Engineer: The target is AgxP from Pantoea ananas: MKTLFLSVITLFFYTNASASEKVACIDNNVVQETYECINNEVNVVELSLNKEYQAAKKRINDVYSGSVKDRDEYLRVFTESQRSWLKYRDGDCELASMAAEKNSDASMAYRRICVADLDRERITKIKKVPYG

The starting design is a 71-residue minibinder: MTEEEKAEQAFIDYRRMVLKNRKFFDNEELLKALVAEAKKLLKEYNFDVSKKLEILVRINDLEEKIKRLEQ

A model of the two together, with the target as the first chain:
């Protein structure tokens, strides 16, 4: 009975939290809720990026199942591409953070907004992997 | 100009105005004016989510600075 009750609460809580976070970011002027909403949004998008990266690797394995050599080479280049992109993302979002004072909450918020934006663009791009 | 292009230009103009005035952020009246302009932007334009969040972050940061000056 306790375990069933906790499971129902958890599912309901996750659904409500996602909807509340989006509304809080846009329709709420409370400082803590704004920063917490931005932090939660970037964490959600980071999980989505990681999920799509793993899905892309699975697609590469499926498409190249007939040739281990081609599969391994495509995976090697794809992994290198992702690593290089992460370096670009972190550098670009460092620039975004400079719109506010170093080590301030606003500086970190600008970094996180940037990370979430670039992650969304990358997700769209890597959904098309393997190319061609 | 489309409404999106007008909003984009207004967003860029506000960011540049804030950067230009950073050396005067010990001036309470200037900070209040920058907050008012940011709130006006949110009212006048339908920005995408990321731009709305960026403007809200700016408002919060400027209001914190105002509070420190009033102490």
């Amino acid at each position: 009975m306790k375990t069933l009750f906790l499971s129902v609460i958890t599912l309901f809580f996750y659904t409500n939290a996602s909807a509340s976070e989006k509304v809080a970011c846009i329709d709420n002027n409370v400082v803590q809720e704004t920063y917490e909403c931005i932090n939660n949004e970037v964490n959600v998008v980071e999980l989505s990026l990681n999920k799509e990266y793993q899905a892309a690797k699975k697609r590469i394995n499926d498409v190249y199942s007939g040739s281990v050599k081609d599969r391994d080479e495509y995976l090697r280049v794809f992994t290198e591409s992702q690593r290089s992109w992460l370096k670009y993302r972190d550098g670009d979002c460092e620039l975004a953070s400079m719109a506010a004072e170093k080590n301030s909450d606003a500086s970190m918020a600008y970094r996180r907004i940037c990370v979430a934006d670039l992650d969304r663009e990358r997700i769209t791009k890597i959904k098309k992997v393997p190319y061609g | 100009m489309t409404e999106e292009e007008k909003a984009e230009q207004a967003f860029i103009d506000y960011r540049r105005m804030v950067l230009k005035n950073r050396k005067f952020f010990d001036n309470e009246e200037l900070l209040k004016a920058l907050v008012a302009e940011a709130k006006k932007l949110l009212k006048e334009y339908n920005f995408d989510v990321s731009k709305k969040l960026e403007i809200l972050v700016r408002i919060n940061d400027l209001e914190e600075k105002i509070k420190r000056l009033e102490q």

Where do they meet?

Analyst: The binder's third helix lies against a mostly helical surface. There the target offers nonpolar and aromatic residues, including I26, V31, Y35, I38, A106, Y110 and I113, along with the acidic E41, E101 and D117. All structures and outcomes here are computed, and none has experimental support.

Engineer: With the starting design as the parent sequence, what do V49->W and L56->Y do together?

Analyst: Predicted binding is about the same. Binder position 49 trades the target's I26 for V23, E41 and R120, while position 56 goes from grazing the surface to resting on I26. The binder also shifts, so the bigger rings seem to rearrange the interface without improving it. Neither swap is kept.

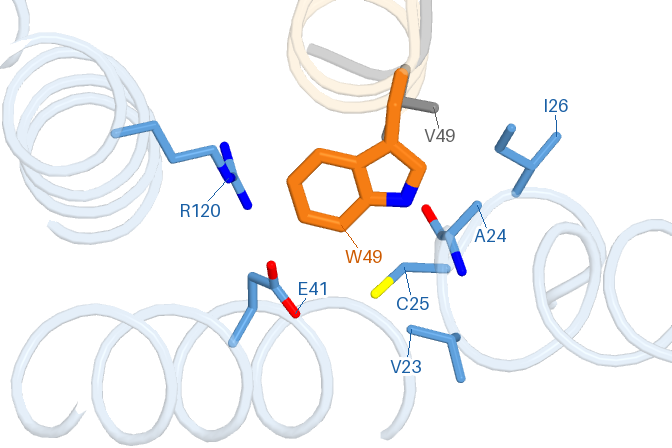
V49->W near target I26, E41 and R120, with the old side chain gray, the new one orange and target residues blue. Here and below, any dashes link polar atoms that lie close in one sampled model; only those that persist from model to model count as bonds in the text.

Engineer: What about R58->L?

Analyst: That is expected to hurt. The binder's R58 lies against target Y110 and hydrogen-bonds to it and to the backbone of A99. Leucine's side chain cannot form those bonds, which may be why this design has no reliable placement on the target.

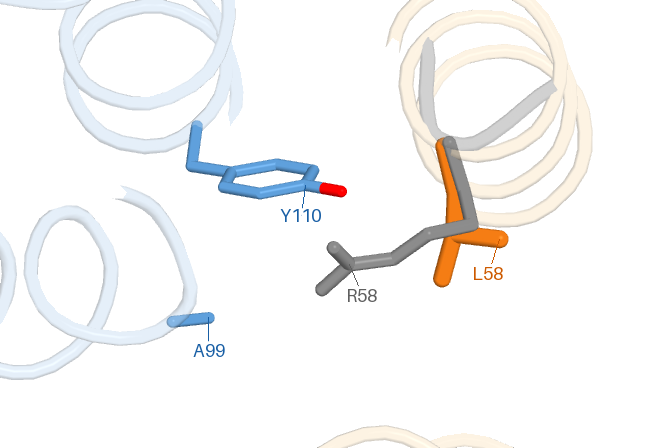
R58->L beside target A99 and Y110.

Engineer: And V57->W?

Analyst: Predicted binding is far weaker. The binder's V57 nestles among target Y35, A106, A109 and Y110. Tryptophan is probably too bulky for that space, though the bound arrangement is too uncertain to show its contacts.

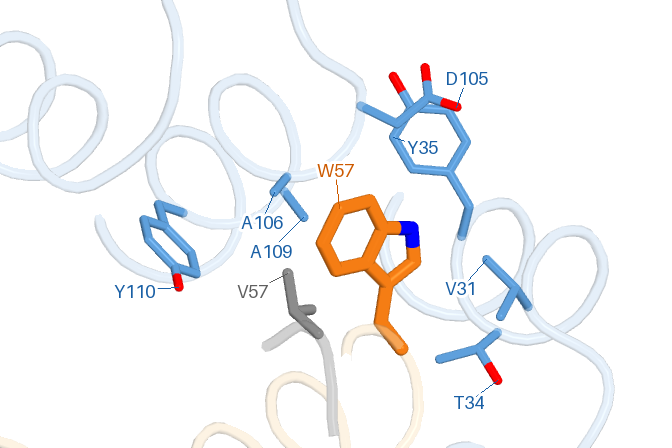
V57->W among target Y35, A106, A109 and Y110.

Engineer: How does D61->W fare?

Analyst: The predicted effect is negative. The binder's D61 sits against target A106, and with tryptophan no dependable complex emerges. A large ring may not fit where the short aspartate does.

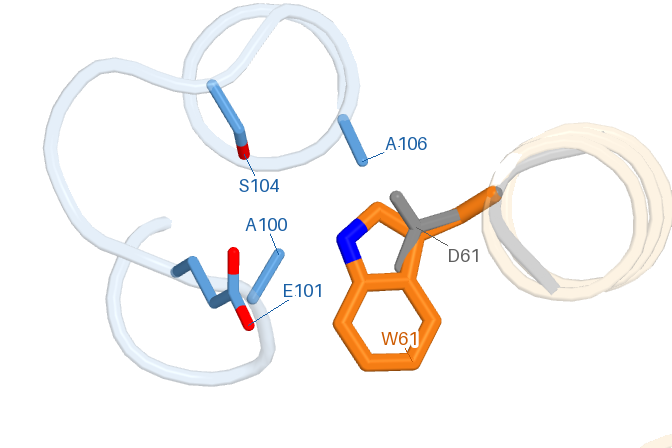
D61->W laid onto the parent sequence's pose, near target E101 and A106.

Engineer: Suppose R22->F comes with D61->M.

Analyst: Predicted binding is weaker. R22, on the binder's first helix, only brushes target M98, A100 and E101, while D61 meets A106. Neither replacement can be placed with confidence, and the loss cannot be assigned to either alone.

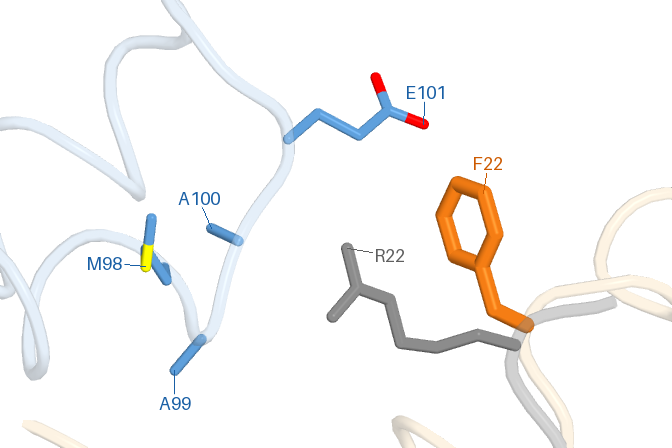
R22->F near target M98, A100 and E101.

Engineer: What does V57->N do?

Analyst: It is expected to hurt. Asparagine puts a polar amide where valine touches the target's alanines and tyrosine rings, and the docking becomes uncertain. Burying an amide without hydrogen-bond partners is costly, a plausible explanation here.

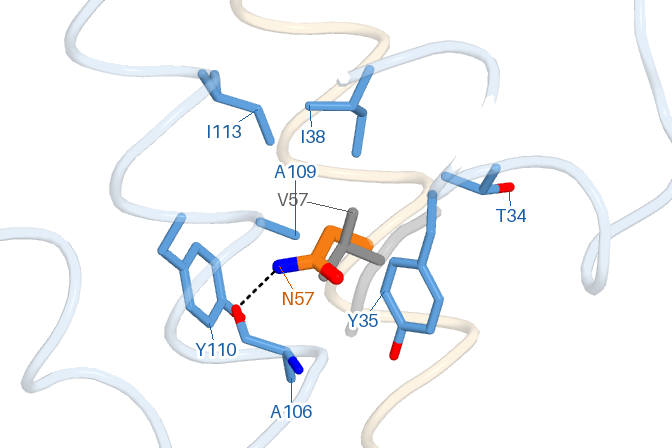
V57->N with target Y35, A106, A109 and Y110.

Engineer: And V57->L together with R58->W?

Analyst: The predicted effect is strongly negative. Leucine alters the shape that fits between target Y35 and Y110, and tryptophan removes the arginine group that bonds to A99 and Y110. Either or both could matter, and there is no trustworthy pose to consult.

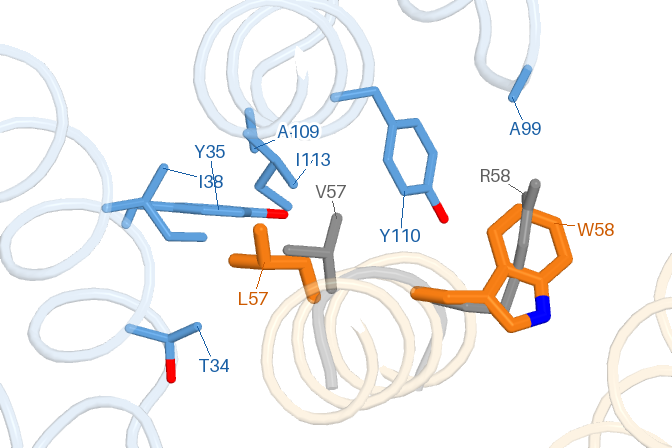
V57->L and R58->W laid onto the parent sequence's pose, with target Y35, A99 and Y110.

Engineer: How about S50->A with L53->Q?

Analyst: This pair weakens predicted binding. In the parent sequence, S50 hydrogen-bonds to target D117, and L53 covers C25, I26, I38 and I113. The new design finds no convincing position. Losing the hydroxyl could be responsible, as could bringing an amide onto a nonpolar patch.

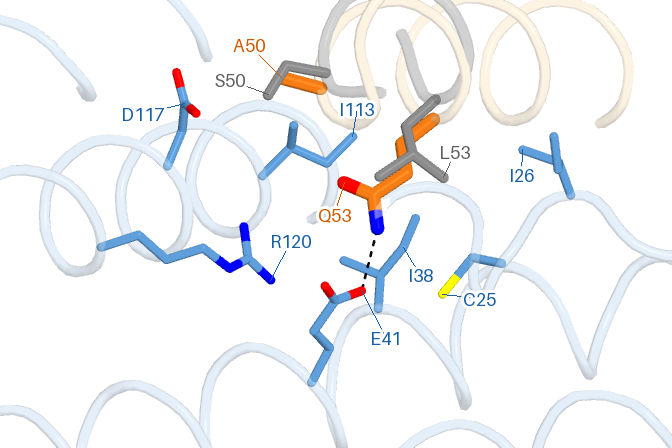
S50->A and L53->Q near target I38, I113 and D117.

Engineer: What happens with L56->V and V57->L?

Analyst: Together they are expected to hurt. The binder's L56 hardly reaches the target, whereas V57 is closely surrounded, so I suspect the longer side chain at 57. That remains an inference, since the swaps come together and their new contacts are unresolved.

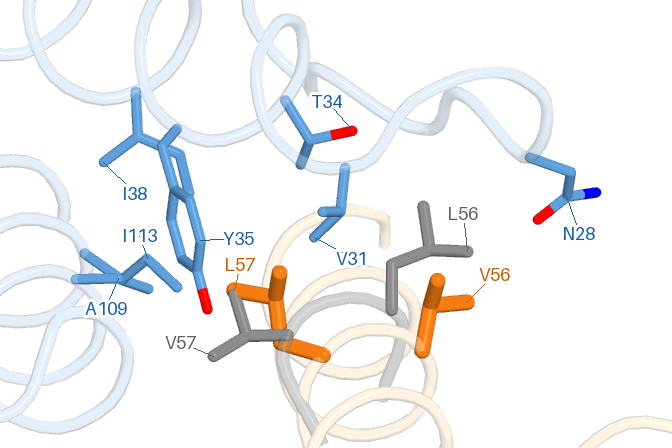
L56->V and V57->L beside target T34, Y35 and I38.

Engineer: And R22->V with L56->F?

Analyst: The predicted effect is neutral. Both binder positions start with only glancing contact. V22 holds no steady partner, F56 leans on target I26, and the binder's L19 gains A99, but its L53 loses I38 and I113. Gains and losses may cancel. The starting design is still the parent sequence.

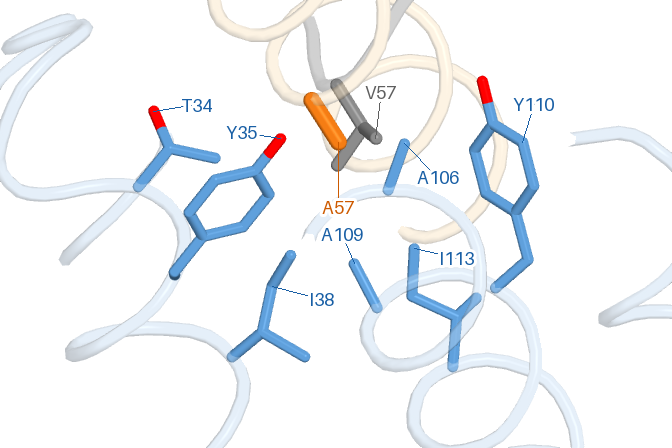
V57->A among target Y35, A106, A109 and Y110.

Engineer: Taking V57->A on its own, how does that design fare?

Analyst: Predicted binding is weaker. Alanine lacks the branches with which valine meets target Y35, A106, A109 and Y110, and the binder's placement becomes doubtful. It probably leaves the space underfilled, so the swap is dropped.

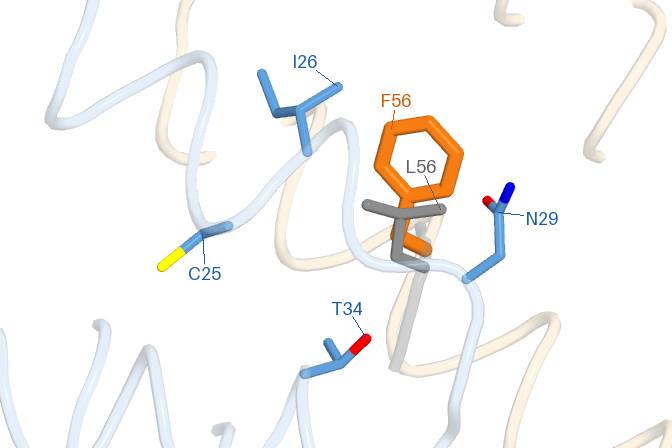
L56->F near target C25, I26, N29 and T34.

Engineer: What does E54->Q do?

Analyst: Predicted binding is stronger. Glutamine keeps glutamate's backbone hydrogen bond and packing with target Y110, and also reaches I113. A neutral side chain of similar size probably sits more easily on this nonpolar surface. This design becomes the parent sequence.

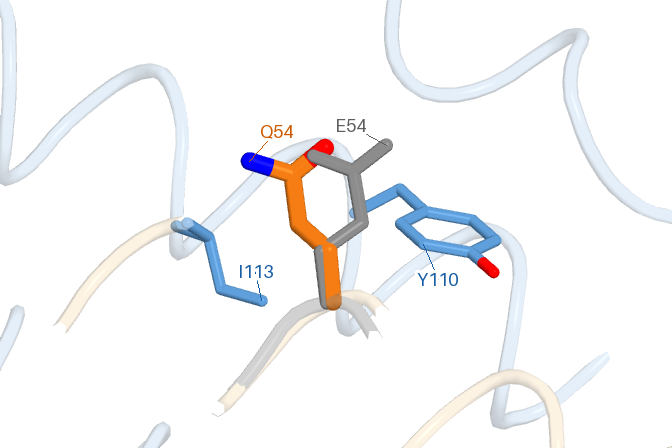
E54->Q beside target Y110 and I113.

Engineer: From there, what about L53->V?

Analyst: The predicted effect is negative, so leucine stays. Valine touches the same target residues, C25, I38 and I113, which leaves the result unexplained locally. Farther along the helix, the binder's R58 loses its hydrogen bond to Y110, a possible indirect cause.

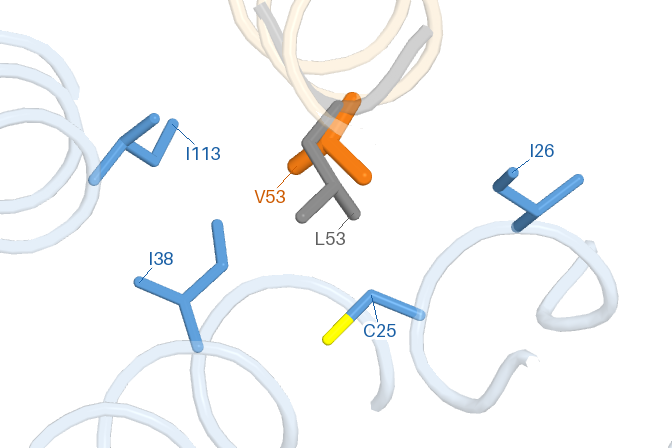
L53->V with target C25, I38 and I113.

Engineer: And N60->I?

Analyst: That swap is expected to help. Asparagine meets only target V31, while isoleucine extends the contact to T34 and Y35. A branched hydrocarbon plausibly suits their methyl groups and aromatic ring better than an amide does. I60 joins Q54 in the parent sequence.

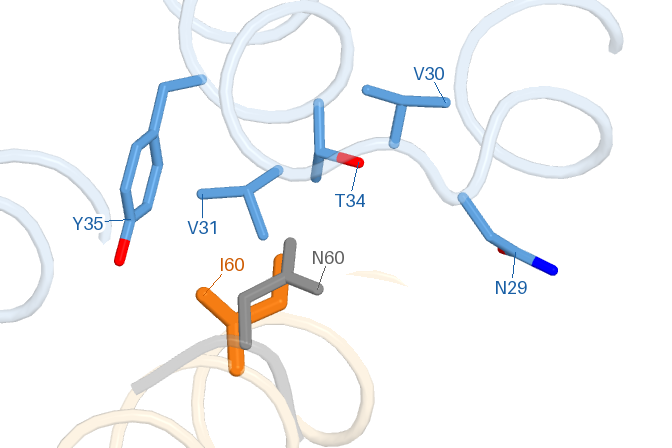
N60->I near target V31, T34 and Y35.

Engineer: How do V49->F and L53->A fare together?

Analyst: The predicted effect is positive, and both carry forward. F49 retains valine's contacts with target K22 and I26 and adds C25, C37 and E41. A53 gives up C25 but stays against I38 and I113. Shrinking position 53 may make room for the ring one helical turn away, though neither swap is seen alone.

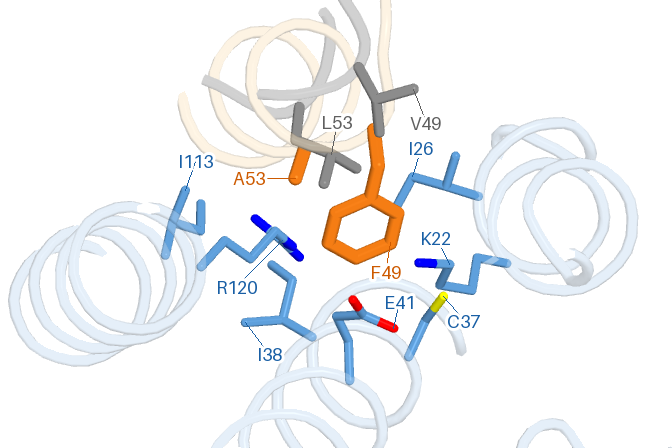
V49->F and L53->A with target K22, I26, C37, I38 and I113.

Engineer: What about V57->I?

Analyst: Predicted binding is weaker, and valine stays. Isoleucine keeps target Y35, A106, A109 and Y110 and adds I38, so the contacts alone do not explain the loss. The extra carbon may crowd a space that valine already fills.

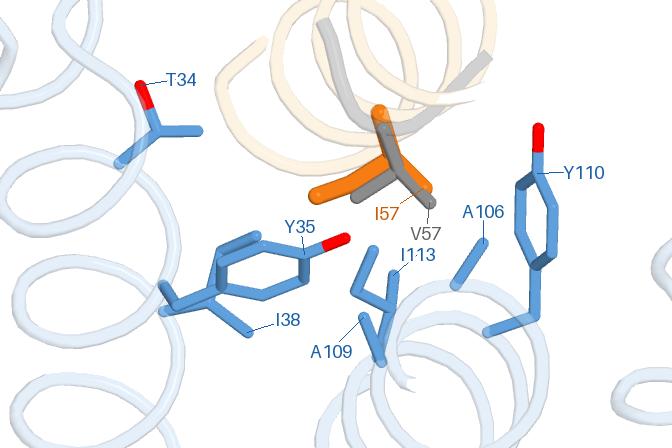
V57->I among target Y35, I38, A109 and Y110.

Engineer: Which design comes out best overall?

Analyst: The one carrying V49->F, L53->A, E54->Q and N60->I. Its predicted binding is far stronger than the starting design's, and its interface is modelled with confidence: MTEEEKAEQAFIDYRRMVLKNRKFFDNEELLKALVAEAKKLLKEYNFDFSKKAQILVRIIDLEEKIKRLEQ

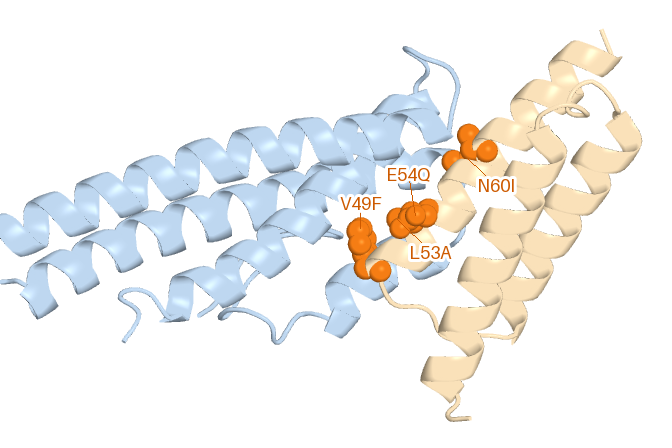
The final complex, with the target pale blue, the binder pale orange and the side chains that differ from the start as orange spheres.

Engineer: So what does this target want from a binder?

Analyst: The predictions favor a helix with a closely fitted nonpolar face and a few polar anchors. At binder position 57 they prefer valine, between target Y35 and Y110, to larger, smaller or polar replacements. At 58 they favor arginine, bonded to target A99 and Y110. They also favor neutral glutamine at 54, isoleucine at 60, and phenylalanine at 49 paired with alanine at 53.

The hydrogen bond from binder S50 to target D117 and the salt bridge from binder K65 to target E101 persist, though no design isolates their value. The predictions argue against tryptophan at 57 or 61, nonpolar replacements at 58, and combining alanine at 50 with glutamine at 53. Designs with an aromatic ring at 56 show no net predicted gain, so added bulk seems useful only where it matches the target's shape.